The binder covers a mostly helical surface of a DUF1476 domain-containing protein, together with an adjoining loop. Leucine, phenylalanine and threonine side chains make up much of this patch, with charged residues among and around them. The binder is a 116-residue nanobody, numbered sequentially rather than by an antibody scheme.

Target sequence: MTTFDDRERAHEAKFAHDAELNFKAEARRNRLLGEWAAGLLGKTGDDARAYALTVVTSDFDEPGDEDVFRKLAADLEGKADEETIRAKMVELRATAREQIISEI

Starting binder: EVQLVESGGGLVQPGRSLTLSCAASGFTGDINVTGWYRQAPGKQRELVAAILGDVIHYADSVKGRFTISRDNAKNSIYLQMNSLRPEDTALYYCAALLQGSARAYWGQGTQVTVSS

The predicted pose of the binder on its target:
């Protein structure tokens, strides 16, 4: 059993039982995704933060990751492919969960 | 129960102004993220403006003409719309992510019609 696997299982169990905490972590993940994407789009400062807000709000219409993915895929056409975007979505979910847990 | 109620829509001439209001009720926490959306006939709903703390986003089509603001004491969000154009005609919705909530909430919408 690896330390990474143990840590991920602890995160998953905690977020599975706390819908408010999970929602907070998903909103954080979407902000981080937006910041990453803003960098690829050449945005800085306030422009990057405003762009990231659009990624957070893209999840309002339908549950799940596909609205977020479609927005990123459209915005990052020619800058990042589907595999890159989906990999970053997974990476930043873990990062966001760690950040939210550290803030408790 | 959580409710968002929009008001302030109407029929106005091009170049005029309107202020939309969105009142939130039925919750005890702070509003985390709020935004105004609009949907014109035959088009998809689009984000007009969003606010989270001191971070604000405007759609390019309204930047410089619309201003979003918040009054935390009244749990209200406002959209000041200046220099209105016919293409701003739409049903305007407010939406919010509320602290302690597991989902976003939507208002019923208020119609804005810009026509001579």
């Amino acid at each position: 059993m690896t330390t990474f696997d143990d840590r991920e299982r602890a995160h998953e169990a905690k977020f599975a039982h706390d819908a408010e905490l999970n929602f907070k972590a998903e909103a954080r993940r979407n902000r981080l995704l937006g910041e990453w994407a803003a960098g690829l789009l050449g945005k800085t400062g306030d422009d990057a933060r405003a762009y990231a807000l659009t990624v957070v709000t893209s999840d309002f219409d339908e549950p799940g990751d596909e609205d977020v993915f479609r927005k990123l895929a459209a915005d990052l056409e020619g800058k990042a492919d589907e595999e890159t975007i989906r990999a970053k979505m997974v990476e930043l979910r873990a990062t966001a969960r760690e950040q939210i847990i550290s803030e408790i | 129960e959580v409710q968002l109620v929009e008001s302030g829509g109407g029929l106005v001439q091009p170049g005029r102004s309107l202020t939309l209001s969105c009142a939130a009720s039925g919750f005890t926490g702070d509003i985390n993220v709020t935004g105004w959306y609009r949907q014109a006939p035959g088009k998809q709903r689009e984000l007009v403006a969003a606010i989270l703390g001191d971070v604000i986003h405007y759609a390019d089509s309204v930047k410089g003409r619309f201003t979003i603001s918040r009054d935390n004491a009244k749990n209200s969000i406002y959209l000041q719309m200046n220099s209105l154009r016919p293409e701003d005609t739409a049903l305007y919705y407010c939406a919010a992510l509320l602290q302690g909530s597991a989902r976003a909430y939507w208002g019923q919408g208020t119609q804005v019609t810009v026509s001579s």

All structures and binding effects here are computed, not measured, and may be mistaken.

At the start, the binder's V33, Y37, A95, L97, A104 and W106 gather around target loop residue F60, and framework R45 forms a salt bridge with target D61. CDR2 lies along the target helix bearing L53 and T54, while CDR3 reaches target A19 and F23. Each mutant is built on the incumbent, the best design so far, and compared with it.

The first mutant is A102Y, at a CDR3 alanine resting on target A19. The prediction flags it as a possible no-op for affinity. The tyrosine keeps that contact and adds target E20, but the extra reach apparently earns little. The starting design remains the incumbent.

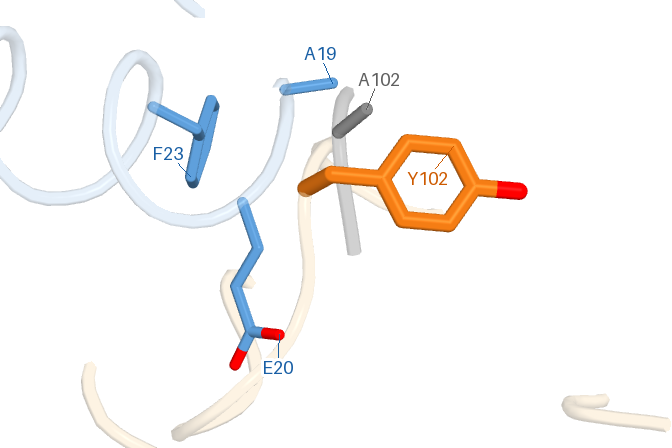
Binder A102Y beside target A19, E20 and F23, with the old side chain gray, the new one orange and the target's residues blue. In every panel, a dashed line is a polar contact in that particular model; the description keeps to bonds found in a majority of the models.

V33W and I51M come together. In CDR1, V33 sits against target L53 and F60, while I51 in CDR2 only grazes L53. The pair renders the binder less potent in predicted binding. No reliable pose emerges. Tryptophan may crowd a space suited to valine, though neither substitution can be blamed alone.

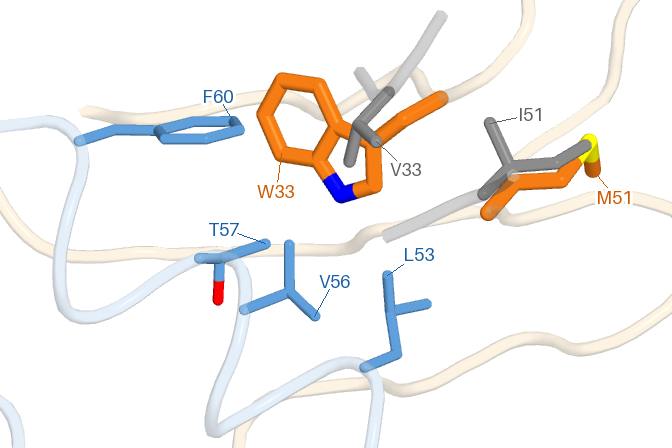
Binder V33W and I51M with target L53, V56, T57 and F60.

I51D changes only the isoleucine that grazes target L53. Carrying it, the binder is expected to bind less well than the incumbent. Its placement is uncertain, but this position usually faces into the nanobody fold, where a charge could unsettle CDR2.

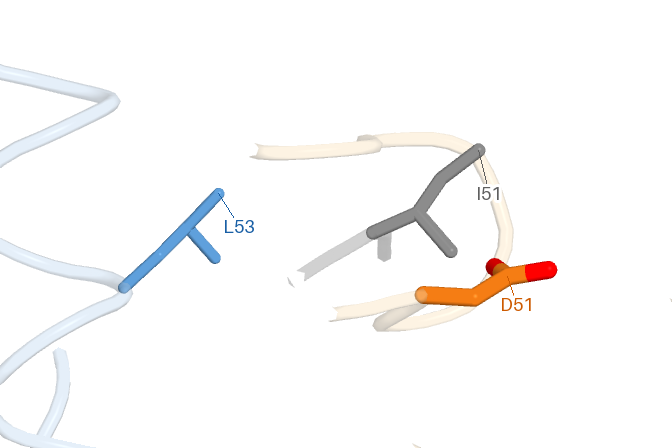
Binder I51D near target L53.

H57L replaces a CDR2 histidine lying against target T54. The computed flag is a possible affinity loss. There is no dependable pose to explain it, although the histidine's flat, polar ring may suit a threonine neighbor better than leucine does.

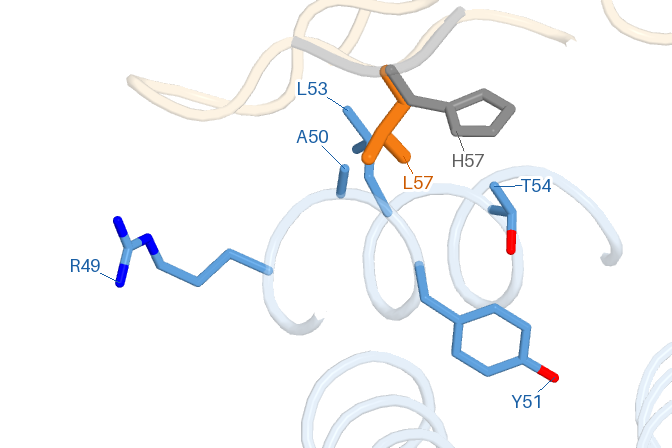
Binder H57L, laid onto the earlier design's pose, with target R49, A50, Y51, L53 and T54.

G100K and R103E alter CDR3 residues that just brush target E20 and F23, respectively. Together they are predicted to render the binder less potent. The modelled complex is unreliable. Lost glycine flexibility or the charge reversal could be responsible.

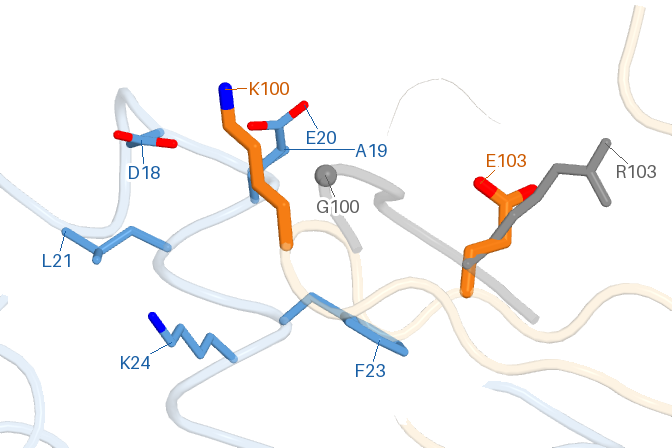
Binder G100K and R103E, overlaid on the earlier design's pose, with target residues including A19, E20, F23 and K24.

V55T and A102V change a CDR2 valine touching target R49 and A50, and the alanine on target A19. With both, the binder is essentially unchanged in computed binding. T55 retains only target R49, while V102 touches target A19 and E20. The effects may be small or may cancel.

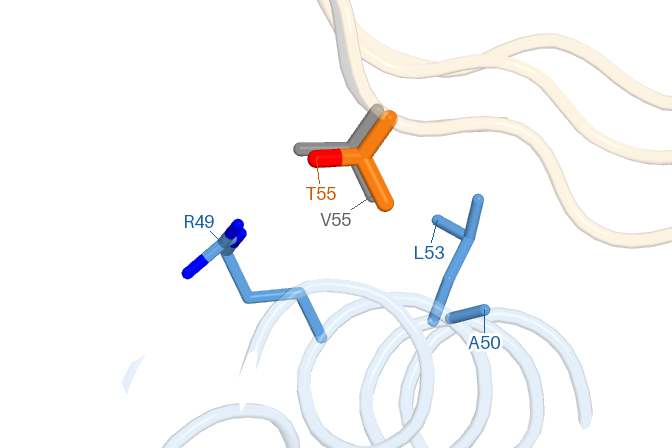
Binder V55T with target R49, A50 and L53.

V55I enlarges that same valine over target R49 and A50. It is flagged as a possible no-op for predicted affinity. The isoleucine holds both contacts and reaches target D46, and binder A102 picks up target E20. These additions are probably too peripheral to matter, and the starting design is still the incumbent.

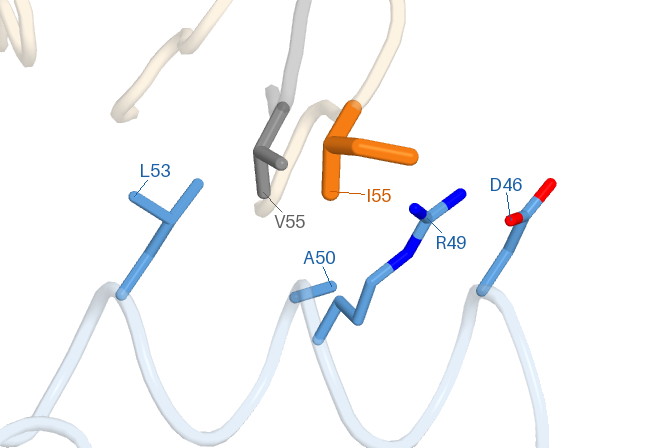
Binder V55I with target D46, R49, A50 and L53.

S101K replaces a CDR3 serine in glancing contact with target E20 and F23. It renders the binder more potent in the prediction. The lysine is no more closely engaged, so contacts do not explain the gain, though longer-range attraction to the acidic E20 is plausible. S101K is carried forward.

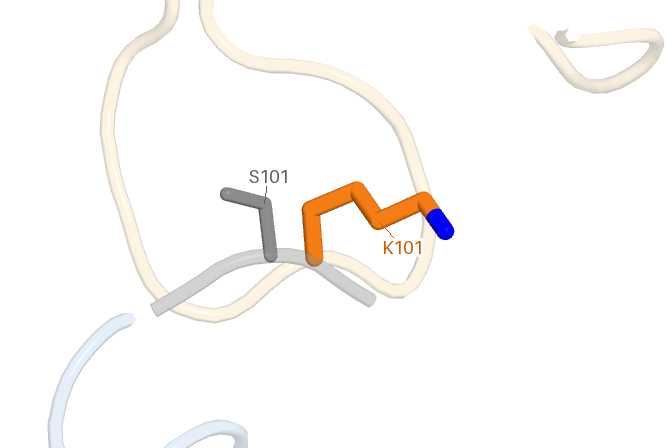
Binder S101K, with no target residue close enough to be drawn.

L52W and G100Y replace a CDR2 leucine on target L53 and the glycine skimming target E20. Carrying these, the binder is impaired in modelled binding relative to the incumbent. W52 spreads over target R31, L53 and V56, while Y100 still hardly meets E20. The wider contact does not account for the loss, which could stem from either ring.

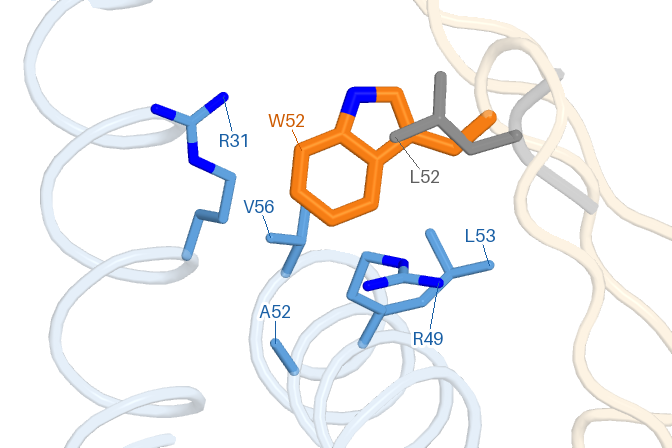
Binder L52W with target R31, R49, A52, L53 and V56.

A50L enlarges the binder's CDR2 alanine that sits on target L53. The prediction flags a possible large affinity loss. No trustworthy pose results. Leucine may be hard to fit among this incumbent's side chains, which include L52 on the same target residue.

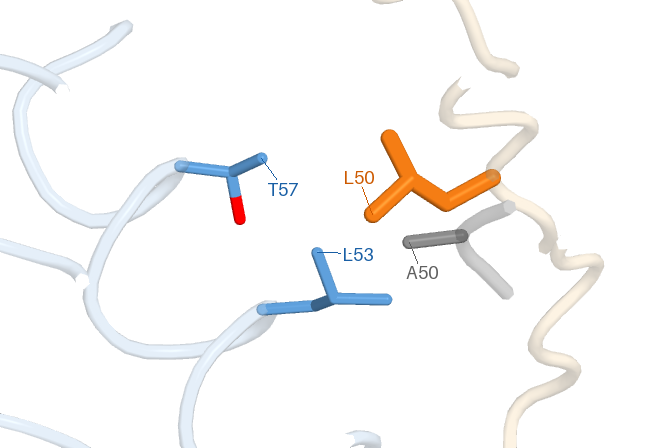
Binder A50L with target L53 and T57.

L97V shortens the CDR3 leucine that contacts target F23 and F60. It is expected to render the binder less potent. Valine still touches both rings, but binder V33 loses target L53, suggesting that a short, branched side chain here disturbs how the neighboring surface seats.

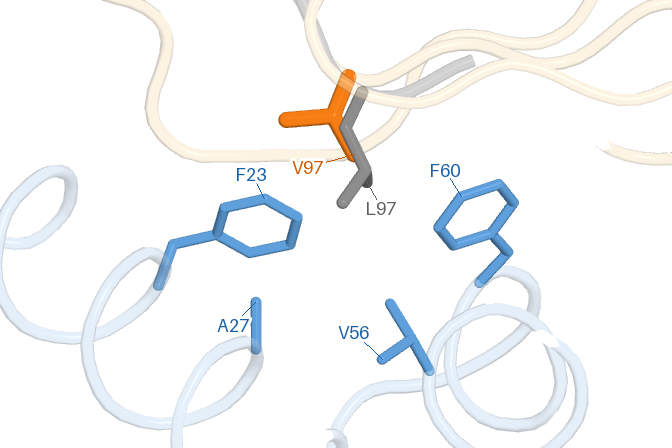
Binder L97V with target F23, A27, V56 and F60.

K101S and A102G restore the serine at the fringe of target E20 and F23 and remove the methyl group resting on target A19. With the pair, the binder is heavily impaired in predicted binding. Its pose is unresolved. Giving up the lysine presumably costs the earlier gain, and glycine may loosen the loop further.

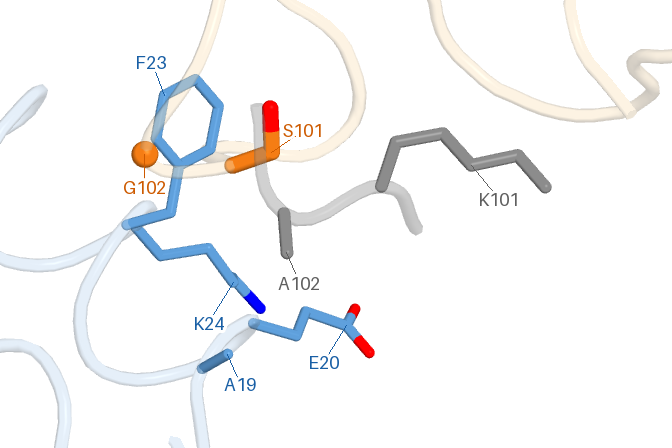
Binder K101S and A102G, placed on the earlier design's pose, with target A19, E20, F23 and K24.

G100R changes only the glycine that brushes target E20. The computed flag is a possible steep drop in affinity, with no credible pose. Every mutant replacing this glycine has lost ground, so the loop may need its backbone freedom. Positive charge near target E20 is evidently not enough.

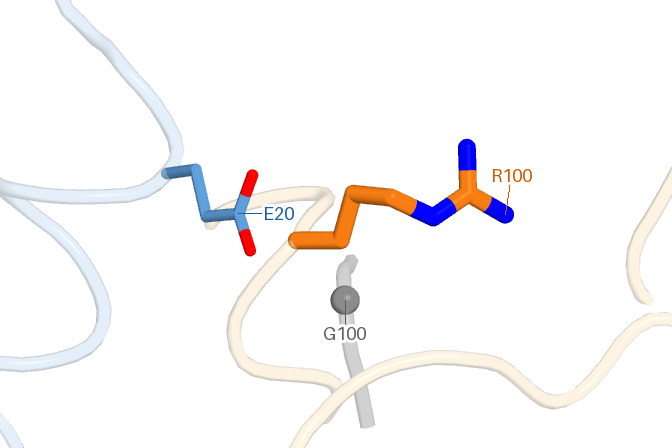
Binder G100R near target E20.

L97M returns to the leucine against target F23 and F60. It renders the binder far more potent in computed binding. Methionine keeps both rings and also reaches target A27. Its longer, flexible chain probably fills space that leucine and valine leave open, and sulfur packs well against aromatic rings. L97M joins S101K in the incumbent.

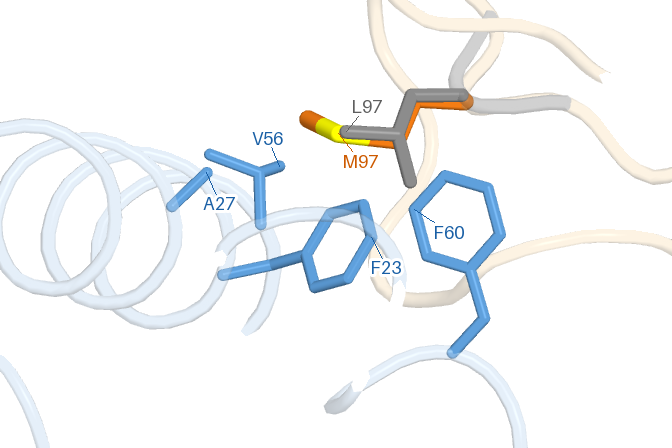
Binder L97M with target F23, A27, V56 and F60.

A102G, now alone, trims the alanine on target A19. Carrying it, the binder is predicted to fall far behind the incumbent. Glycine only skims target A19, E20 and F23, and binder V33 loses target L53. Since tyrosine and valine were tolerated earlier, the position seems to need a side chain, for packing or to steady the loop.

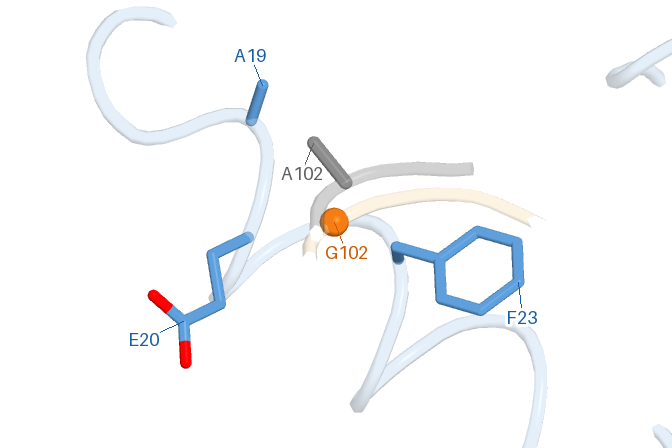
Binder A102G with target A19, E20 and F23.

A50L and L52E change two CDR2 residues that both lean on target L53. The prediction flags a possible affinity gain. L50 spans target L53, T54 and T57, while E52 keeps L53 and forms a salt bridge with target R31. Binder V33 trades target F60 for T57, binder V55 gains target L53, and binder Y37 shifts its hydrogen bond from the backbone of target T57 to the side chain.

A50L alone fared badly, so its effect appears to depend on context. E52 may allow a seating that accommodates the leucine, but M97 has also arrived since then, and L52E is untested alone. Both substitutions are carried forward.

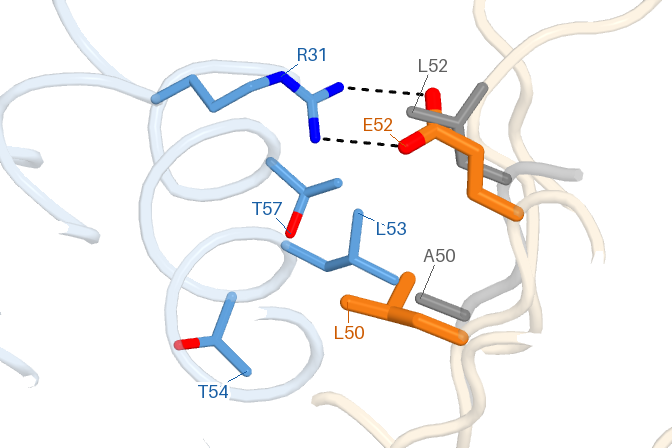
Binder A50L and L52E with target R31, L53, T54 and T57.

R103K exchanges the CDR3 arginine that grazes target F23. It leaves the binder neither more nor less potent in the prediction. Lysine makes the same faint contact and, being long and positive, probably plays the same role. The incumbent keeps arginine.

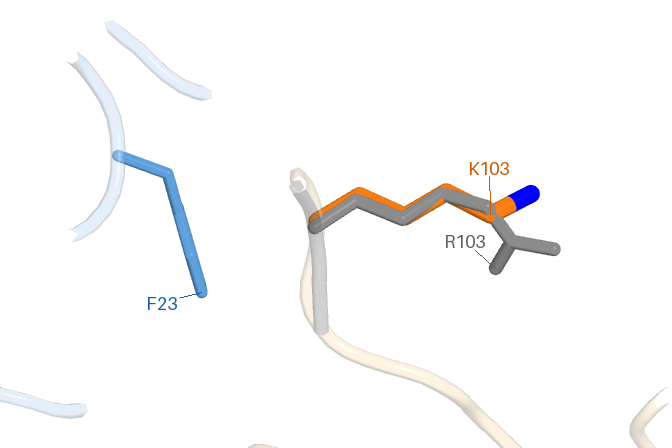
Binder R103K near target F23.

A104L enlarges a CDR3 alanine lying against target F60. With it, the binder is severely impaired in modelled binding. L104 touches target T57 and F60, and binder A102 gains target F23, but binder M97 leaves target F23, A27 and F60 for V56 and T57. The leucine seems to push the methionine out of its favorable site.

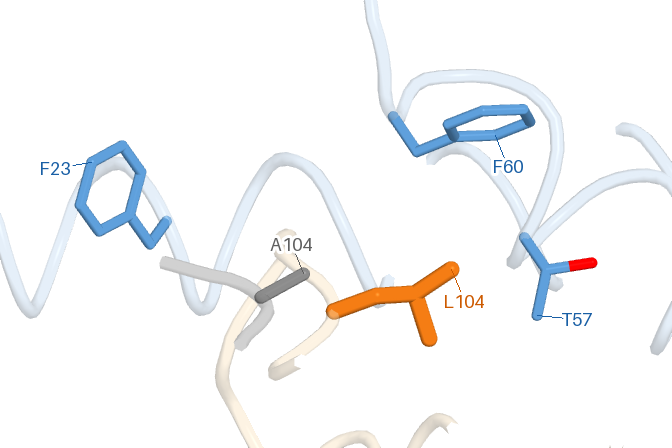
Binder A104L with target F23, T57 and F60.

R103F puts a ring in place of the arginine at the edge of target F23. The computed flag is a possible large affinity loss. F103 finds no stable target contact. Binder M97 loses target F23, binder L47 loses target T54, and binder Y37 gives up its hydrogen bond to target T57. New contacts from Y37 to target F60 and from binder A102 to target F23 do not appear to compensate. A long, positive side chain here may help hold CDR3 in position.

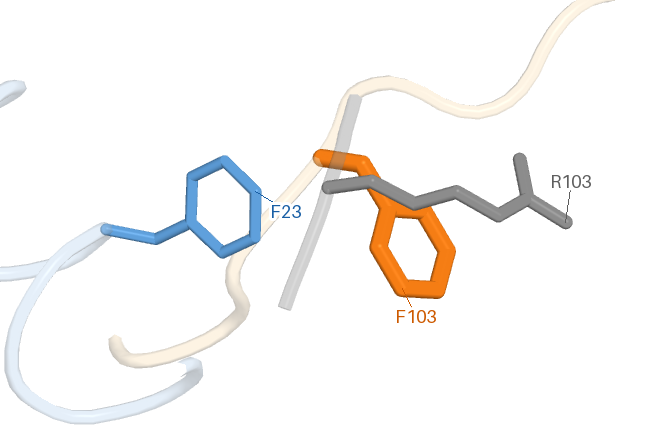
Binder R103F near target F23.

The best design overall carries A50L, L52E, L97M and S101K. It is predicted to bind far better than the start, and its interface is modelled with confidence.

Final binder: EVQLVESGGGLVQPGRSLTLSCAASGFTGDINVTGWYRQAPGKQRELVALIEGDVIHYADSVKGRFTISRDNAKNSIYLQMNSLRPEDTALYYCAAMLQGKARAYWGQGTQVTVSS

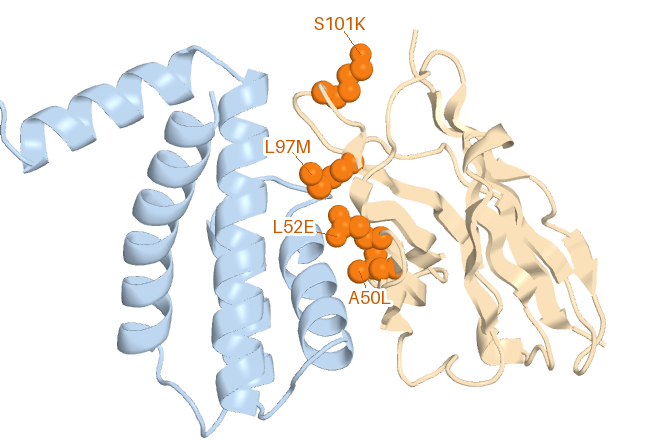
The whole final complex, with the target pale blue, the binder pale orange and the side chains that differ from the start as orange spheres.

Against this target, the predictions favor close hydrophobic packing around its F23, A27 and F60. Methionine is the best residue tried at binder position 97, with small A95 and A104 and aromatic W106 also meeting target F60. Along target L53, T54 and T57, they favor binder L50 paired with an acidic E52 that reaches target R31, supported by binder V33, L47, V55 and H57. Binder Y37 supplies a hydrogen bond to target T57, and binder R45 a salt bridge to target D61. In CDR3, the preference is for glycine at 100, lysine at 101, at least a methyl group at 102, and arginine or lysine at 103.

The predictions disfavor valine at binder position 97, glycine at 102, phenylalanine at 103, leucine at 104 or 57, and aspartate at 51. Leucine at 50 is supported only alongside E52 and M97, and tryptophan at 33 or 52 is suspect, although each appears only in a double mutant. Added bulk is expected to help only where it fills space without displacing the side chains that already carry the interface.